Side-chain changes in a nanobody against a DUF1311 protein

The target is a DUF1311 domain-containing protein from Synechococcus sp. HK01-R: MRQLLIVGALALVPQPAAAQPARIQCPGATTPQMRYCAAKSWEQSDAQLRQKVGKRLMEQWHEATKALCSYAYAPYKDGTIYPQMVVGCDDRLNRALLKEFRRRASP

The starting binder is a 115-residue nanobody: QVQLQESGGGLVQAGGSLRLSCAVSGITVSDAIMYWYRQAPGKQRELVAIILTERIKLYADSAKGRFTISRDNTKNTVYLQMDNLKPEDTAVYYCNAFDDTGEYWGQGTQVTVSS

In silico complex, binder last:
């Protein structure tokens, strides 16, 4: 008589995830963190706009918002927070345009 | 382990060009804020350029129109193209990265511009 050794698969109990390193809590507490958070927010709004706007209009939008945001914040260009002021300006304009597209879709 | 390694420095005549490279490992350059700084002997380190996003780049007044920051995400590398170099551009150039995990510095590369 051959004994069948049934190697039962032990159902592994899910292990709790290892503690993750601390992540930046946006909008951030320090100038570098605020700058990082502003850049990430812009990337998100830009990606959403590119889903709704063709490449040609998107490039015109980028050119216009870059120029206007640099103009609007020019008095602060020598300050340490100027980079996040400019990126924050671009991000808010993107989100304003996204709001218009949402209004159009839900009249 | 995160490592930033600058290269491409050297001796160049005034009016010449150099391209600095910052090869990055351990983090992704497209997920970080990437910087170039420089420090001349006896001076404070100064910001030269920032790439905040692929679309948004900022320059110090001393660099505008002459220097271009860029990145190649497939090589995980950041560049500083330096054109129309002047003796005042002589410095050690440092790459810096800031992402969700921390802030990282390279060891620097010397740029020397002779008249």

The site on the target is mostly helical. It includes a stretch from Pro32 to Glu43, a largely nonpolar patch at Tyr82, Pro83, Val86 and Val87, and a loop from Gln20 to Ile24. Numbering is sequential along each chain and follows no antibody scheme.

All structures here, and all gains, losses and neutral effects, are computational estimates rather than measurements. Each mutant is made from, and compared with, the best design so far, called the baseline.

The D31G/I33V/L58F mutant, set against the starting design, is a stronger predicted binder and becomes the baseline. In CDR2, Phe58 keeps leucine's contacts with target Tyr82 and Pro83 and adds Val86. In CDR1, Val33 still lies against target Tyr36, while Gly31 gives up a salt bridge to target Lys40. Added nonpolar contact may outweigh that loss, but no substitution is tested alone.

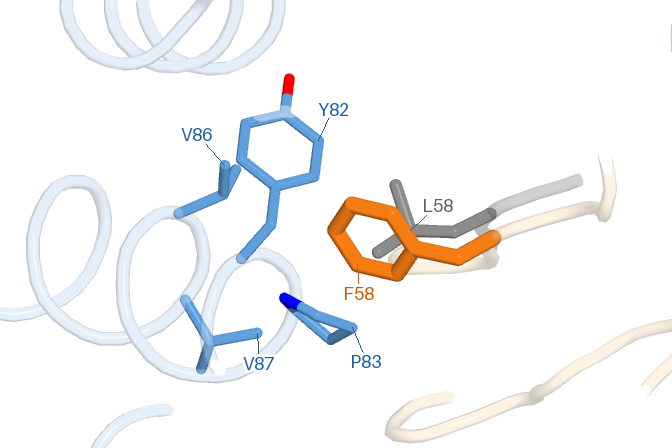
L58F beside target Tyr82, Pro83 and Val86, with the old side chain gray, the new one orange and target residues blue. Throughout, dashed lines are the polar contacts of just the one model drawn; some don't hold up in repeat predictions, and the text doesn't count them.

What Y35V/F58G/F98M does is reduce predicted binding. Binder position 35 loses its hydrogen bond to target Arg35, Gly58 has no side chain to cover the nonpolar patch, and Met98 in CDR3 misses target Tyr36. Removing these rings together probably leaves the interface underfilled.

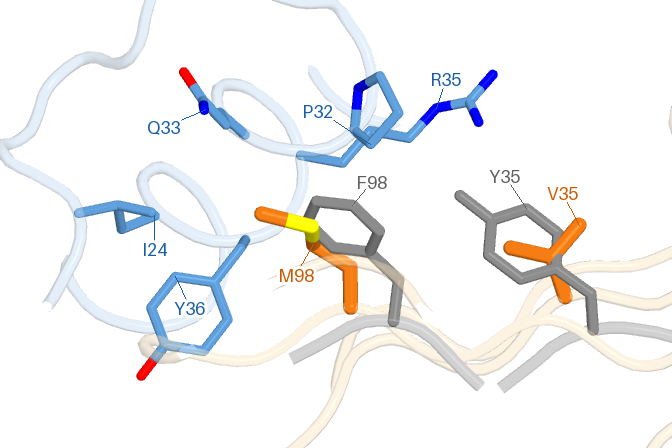
F98M and Y35V near target Ile24, Pro32, Gln33, Arg35 and Tyr36.

The expected effect of I56F/T101F on affinity is strongly beneficial, and both substitutions are carried forward. In CDR2, Ile56 meets target Trp42 and Val87; phenylalanine also reaches Val86 and Asp90. In CDR3, Thr101 only grazes target Arg23, whereas phenylalanine rests against it and Pro21. The broader side chains plausibly fill spare room in both places, though their shares of the gain are unknown.

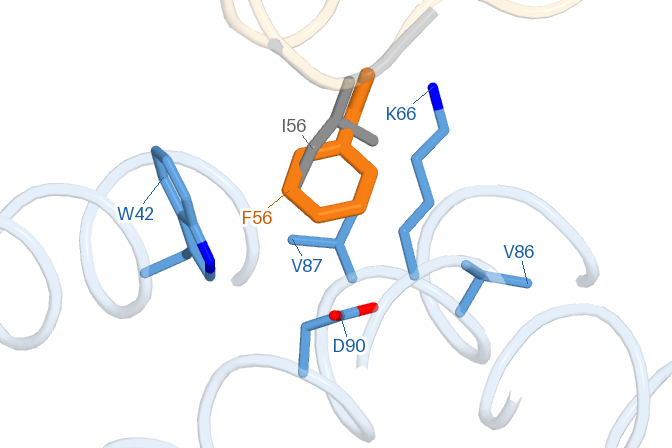
I56F among target Trp42, Val86, Val87 and Asp90.

The F56R/F98L/D100V mutant is predicted to bind more weakly than this new baseline. Binder Arg56 gains a salt bridge to target Asp90 and hydrogen bonds to Ser70 and the Lys66 backbone, but leaves Trp42. In CDR3, Leu98 loses target Gln33, and Val100 cannot form aspartate's salt bridge to target Arg23. The new polar bonds apparently do not repay the combined losses.

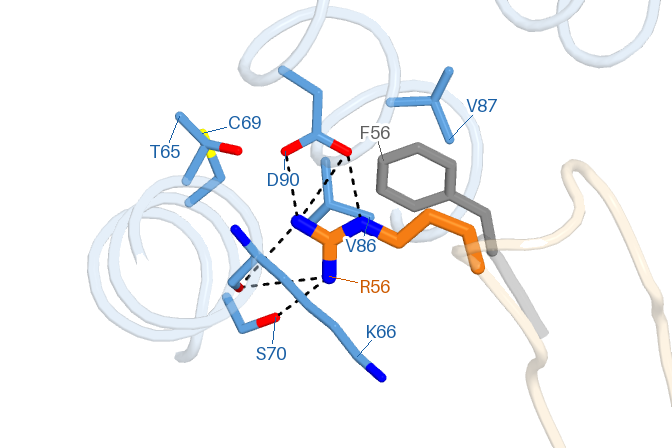
F56R with target Lys66, Ser70, Val87 and Asp90.

T53I/R55L/F56R lowers computed binding. Binder Ile53 trades target Glu43 for Val87. Leu55 stays against target Trp42 and His62 but lacks arginine's salt bridge to Glu59 and hydrogen bonds to His62 and Lys66. Binder Arg56 again leaves target Trp42, suggesting that it suits this aromatic neighbor poorly.

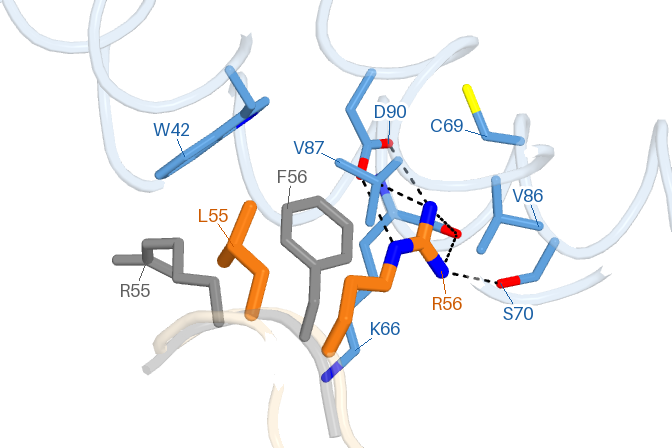
F56R and R55L near target Trp42, Lys66, Ser70 and Asp90.

For F98I/F101W, the modelled effect on affinity is detrimental. Binder Trp101 adds a contact with target Ala22, but Ile98 loses target Ile24 and Gln33. A short, branched side chain seems unable to span the surface that the ring covers.

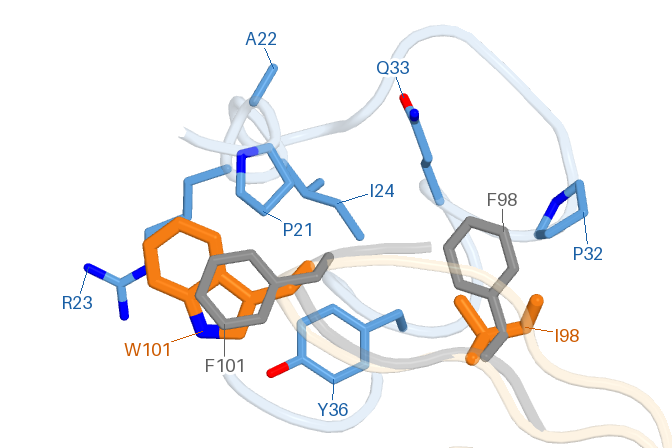
F98I and F101W with target Pro21 to Ile24, Pro32, Gln33 and Tyr36.

Set against the baseline, F58L/D100A is a weaker predicted binder. Returning binder position 58 to leucine drops target Val86. Ala100 keeps the backbone hydrogen bond to target Ile24, but its contact with Arg23 is no longer a salt bridge. Either substitution could carry the cost.

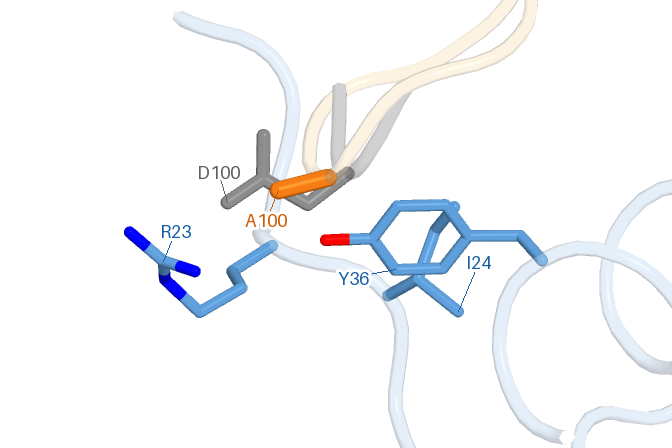
D100A beside target Arg23, Ile24 and Tyr36.

What I50M/D100Q does is boost predicted binding, and the pair joins the baseline. In CDR2, Ile50 scarcely reaches target Arg35 and Pro83, while the longer, flexible methionine settles against both. Binder Gln100 lies along target Arg23 and Tyr36 and preserves the backbone bond to Ile24. The salt bridge at binder position 100 therefore appears dispensable, at least alongside Met50.

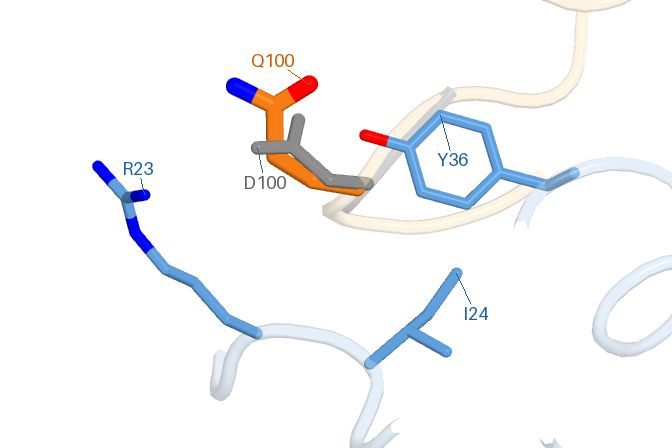
D100Q with target Arg23, Ile24 and Tyr36.

The computed effect of F98I/F101Y on affinity is unfavorable. Binder Tyr101 extends to target Gln20, but Ile98 holds only target Pro32, losing Ile24, Gln33 and Tyr36. Once again, a larger ring at 101 does not seem to compensate for isoleucine at 98.

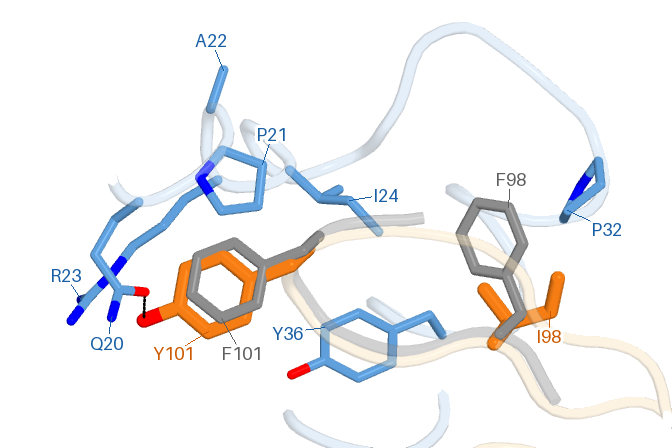
F101Y and F98I near target Gln20 to Ile24, Pro32 and Tyr36.

The L52G/R55Q mutant is predicted to be a far weaker binder than the baseline. Glycine removes the leucine that rests on target Arg35 and Pro83. Binder Gln55 loses arginine's whole network, including salt bridges to target Glu59 and Glu63, and hydrogen bonds to target Arg50 instead. The nanobody shifts on the site, suggesting that one or both original residues help position it.

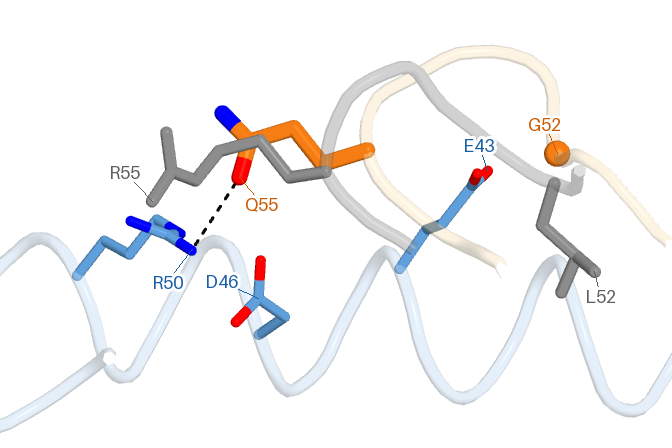
R55Q and L52G near target Glu43, Asp46 and Arg50, with the old binder laid onto the new pose.

Y35W/D99S/F101N reduces modelled binding. Binder Trp35 lies against target Pro32 and Arg35 without tyrosine's hydrogen bond, and Asn101 leaves target Arg23 and only brushes Pro21. Binder position 99 is peripheral before and after, so the other two substitutions are likelier causes.

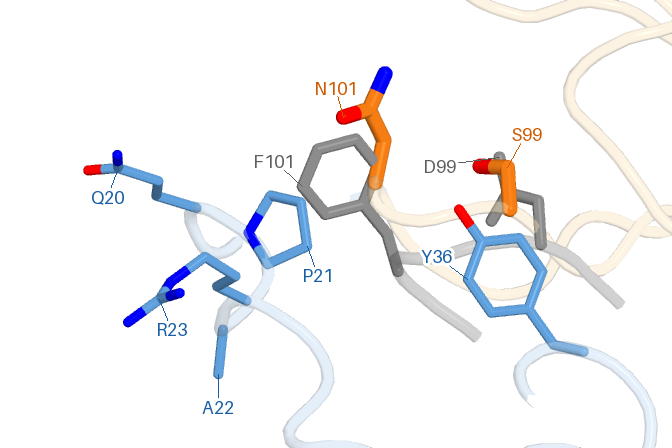
F101N and D99S near target Pro21, Arg23 and Tyr36.

From Q100D/F101T, no real effect on affinity is expected, and the baseline stays. Both binder positions lose target Arg23, and the backbone bond to Ile24 goes too. Asp100 still touches target Ile24 and Tyr36, and Thr101 touches target Pro21. The contacts do not explain why this costs so little.

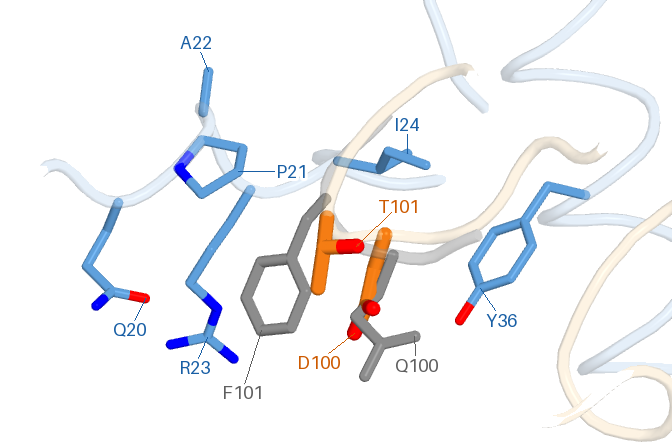
Q100D and F101T with target Pro21, Arg23, Ile24 and Tyr36.

Compared with the baseline, M50Y/F56H/D99Y is a weaker predicted binder. Binder Tyr50 keeps methionine's partners, and Tyr99 remains peripheral. His56 hydrogen bonds to target Asp90 but loses Lys66 and Val86. Binder Phe58 also slips off target Val86, so the combination may disturb how CDR2 sits.

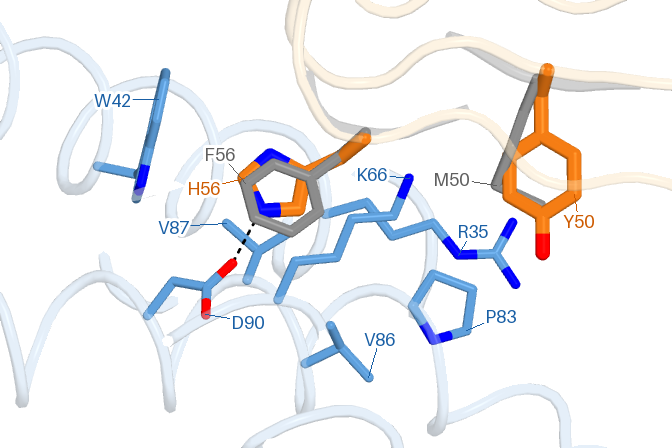
F56H and M50Y among target Arg35, Trp42, Pro83, Val86 and Asp90.

What M50Y/L52M does is weaken computed binding. Both new residues retain target Arg35 and Pro83, and Met52 even adds target Ala39 and Val87. However, binder Phe58 loses target Tyr82 and Val86. Both Tyr50 mutants loosen Phe58, which hints that a rigid ring at 50 crowds its neighbors.

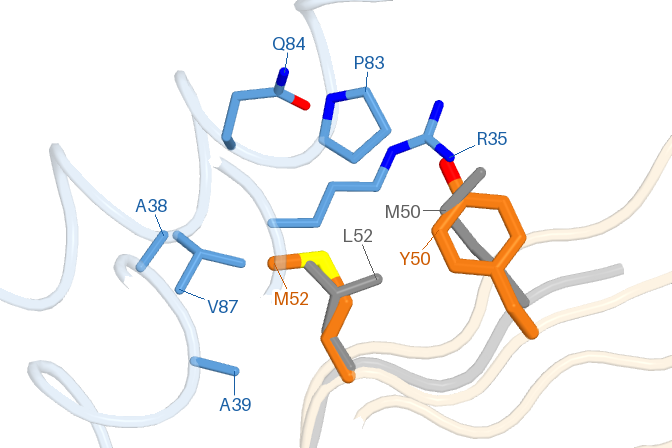
L52M and M50Y beside target Arg35, Ala39, Pro83 and Val87.

The predicted effect of Q100F/F101V on affinity is detrimental. Binder Phe100 keeps only target Tyr36, giving up Arg23 and the backbone bond to Ile24, while Val101 hardly reaches the target loop. Weaker engagement of that loop may contribute, although Q100D/F101T tolerates some of the same losses.

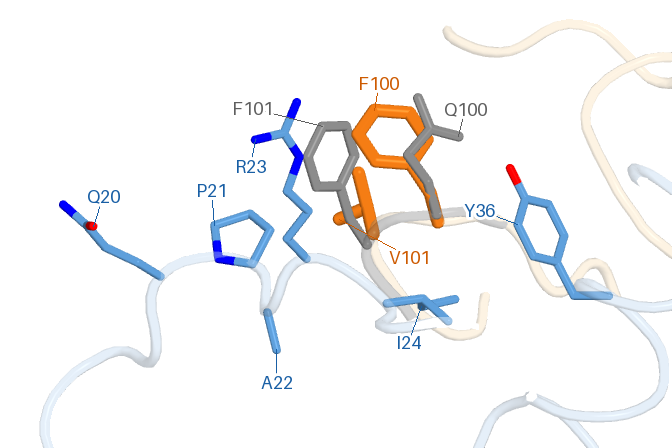
Q100F and F101V near target Pro21, Arg23, Ile24 and Tyr36.

The F56H/F58Y mutant is predicted to be about equivalent to the baseline, which is retained. Binder His56 keeps target Trp42, Lys66 and Val87 and hydrogen bonds to Asp90, and Tyr58 still covers target Tyr82 and Pro83. Both lose target Val86, so that contact appears optional with these more polar rings.

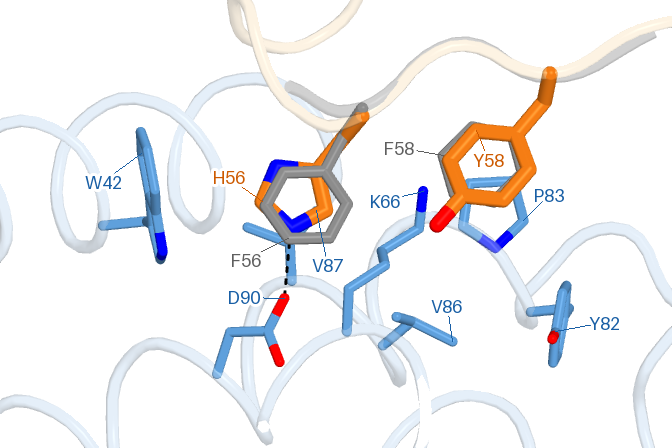
F56H and F58Y among target Trp42, Tyr82, Pro83, Val86 and Asp90.

A32W/Q100F sharply reduces predicted binding, and the nanobody docks differently. In CDR1, Ala32 lightly touches target Lys40, whereas tryptophan finds no lasting partner. Binder Phe100 ends up away from the target loop, against Trp42, His62, Lys66, Val87 and Asp90, where CDR2 normally sits. The added bulk may be incompatible with the original arrangement.

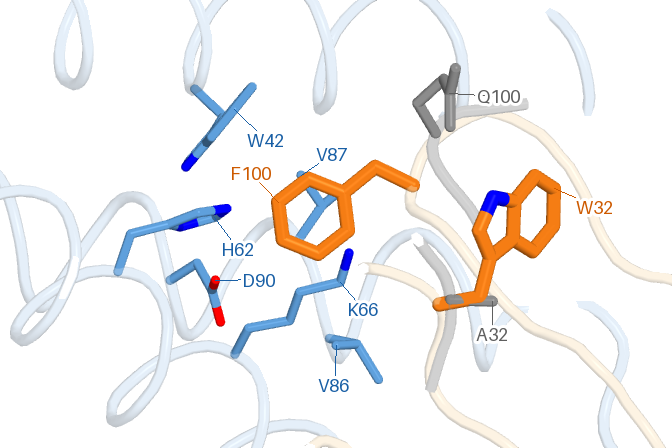
Q100F and A32W with target Trp42, His62, Lys66, Val87 and Asp90, the old binder laid onto the new pose.

For F56H/F98Y, essentially no effect on affinity is expected, and the baseline is unchanged. Binder His56 again combines contact with target Trp42 and a hydrogen bond to Asp90. Tyr98 loses target Tyr36 but keeps Ile24, Pro32 and Gln33. Similar flat shapes probably preserve enough of the fit.

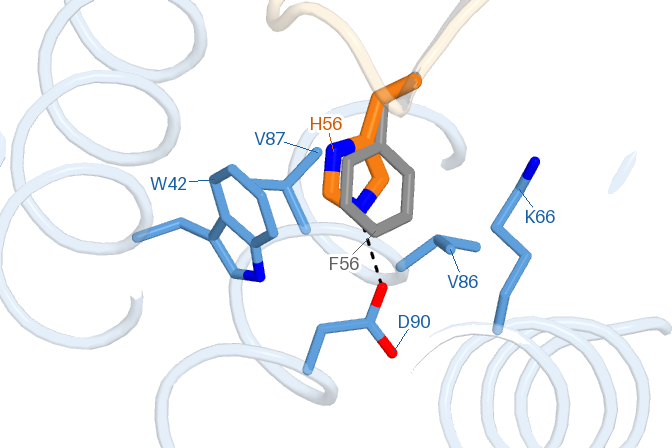
F56H beside target Trp42, Lys66, Val87 and Asp90.

The best design overall carries D31G/I33V/I50M/I56F/L58F/D100Q/T101F. Its interface is modelled with confidence, and it is predicted to bind far better than the start. Its sequence is: QVQLQESGGGLVQAGGSLRLSCAVSGITVSGAVMYWYRQAPGKQRELVAMILTERFKFYADSAKGRFTISRDNTKNTVYLQMDNLKPEDTAVYYCNAFDQFGEYWGQGTQVTVSS

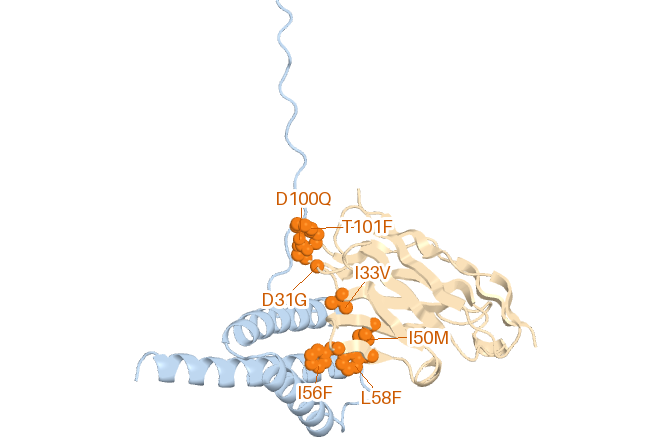
The final complex, with the target pale blue, the binder pale orange and side chains that differ from the start as orange spheres.

The predictions favor an interface carried mainly by CDR2 and CDR3, although every mutant combines substitutions, so preferences at single positions are inferred. In CDR2 they favor a ring at 56 against target Trp42 and Val87, and another at 58 over target Tyr82 and Pro83. Phenylalanine serves at both, and His56 and Tyr58 can be tolerated. Flexible Met50 and nonpolar Leu52 cover target Arg35 and Pro83, while binder Arg55 supplies a positive charge for target Glu59 and Glu63.

Elsewhere, the predictions favor binder Tyr35 hydrogen bonding to target Arg35, and phenylalanine or tyrosine at 98 spanning target Ile24, Pro32 and Gln33. Gln100 with Phe101 suits the target loop, though Asp100 with Thr101 does about as well. They disfavor combinations that put arginine at 56, tyrosine at 50 or a nonaromatic residue at 98, or that shrink 58. Most of all, they disfavor removing Leu52 and Arg55 together or placing large rings at both 32 and 100, either of which moves the nanobody on its site.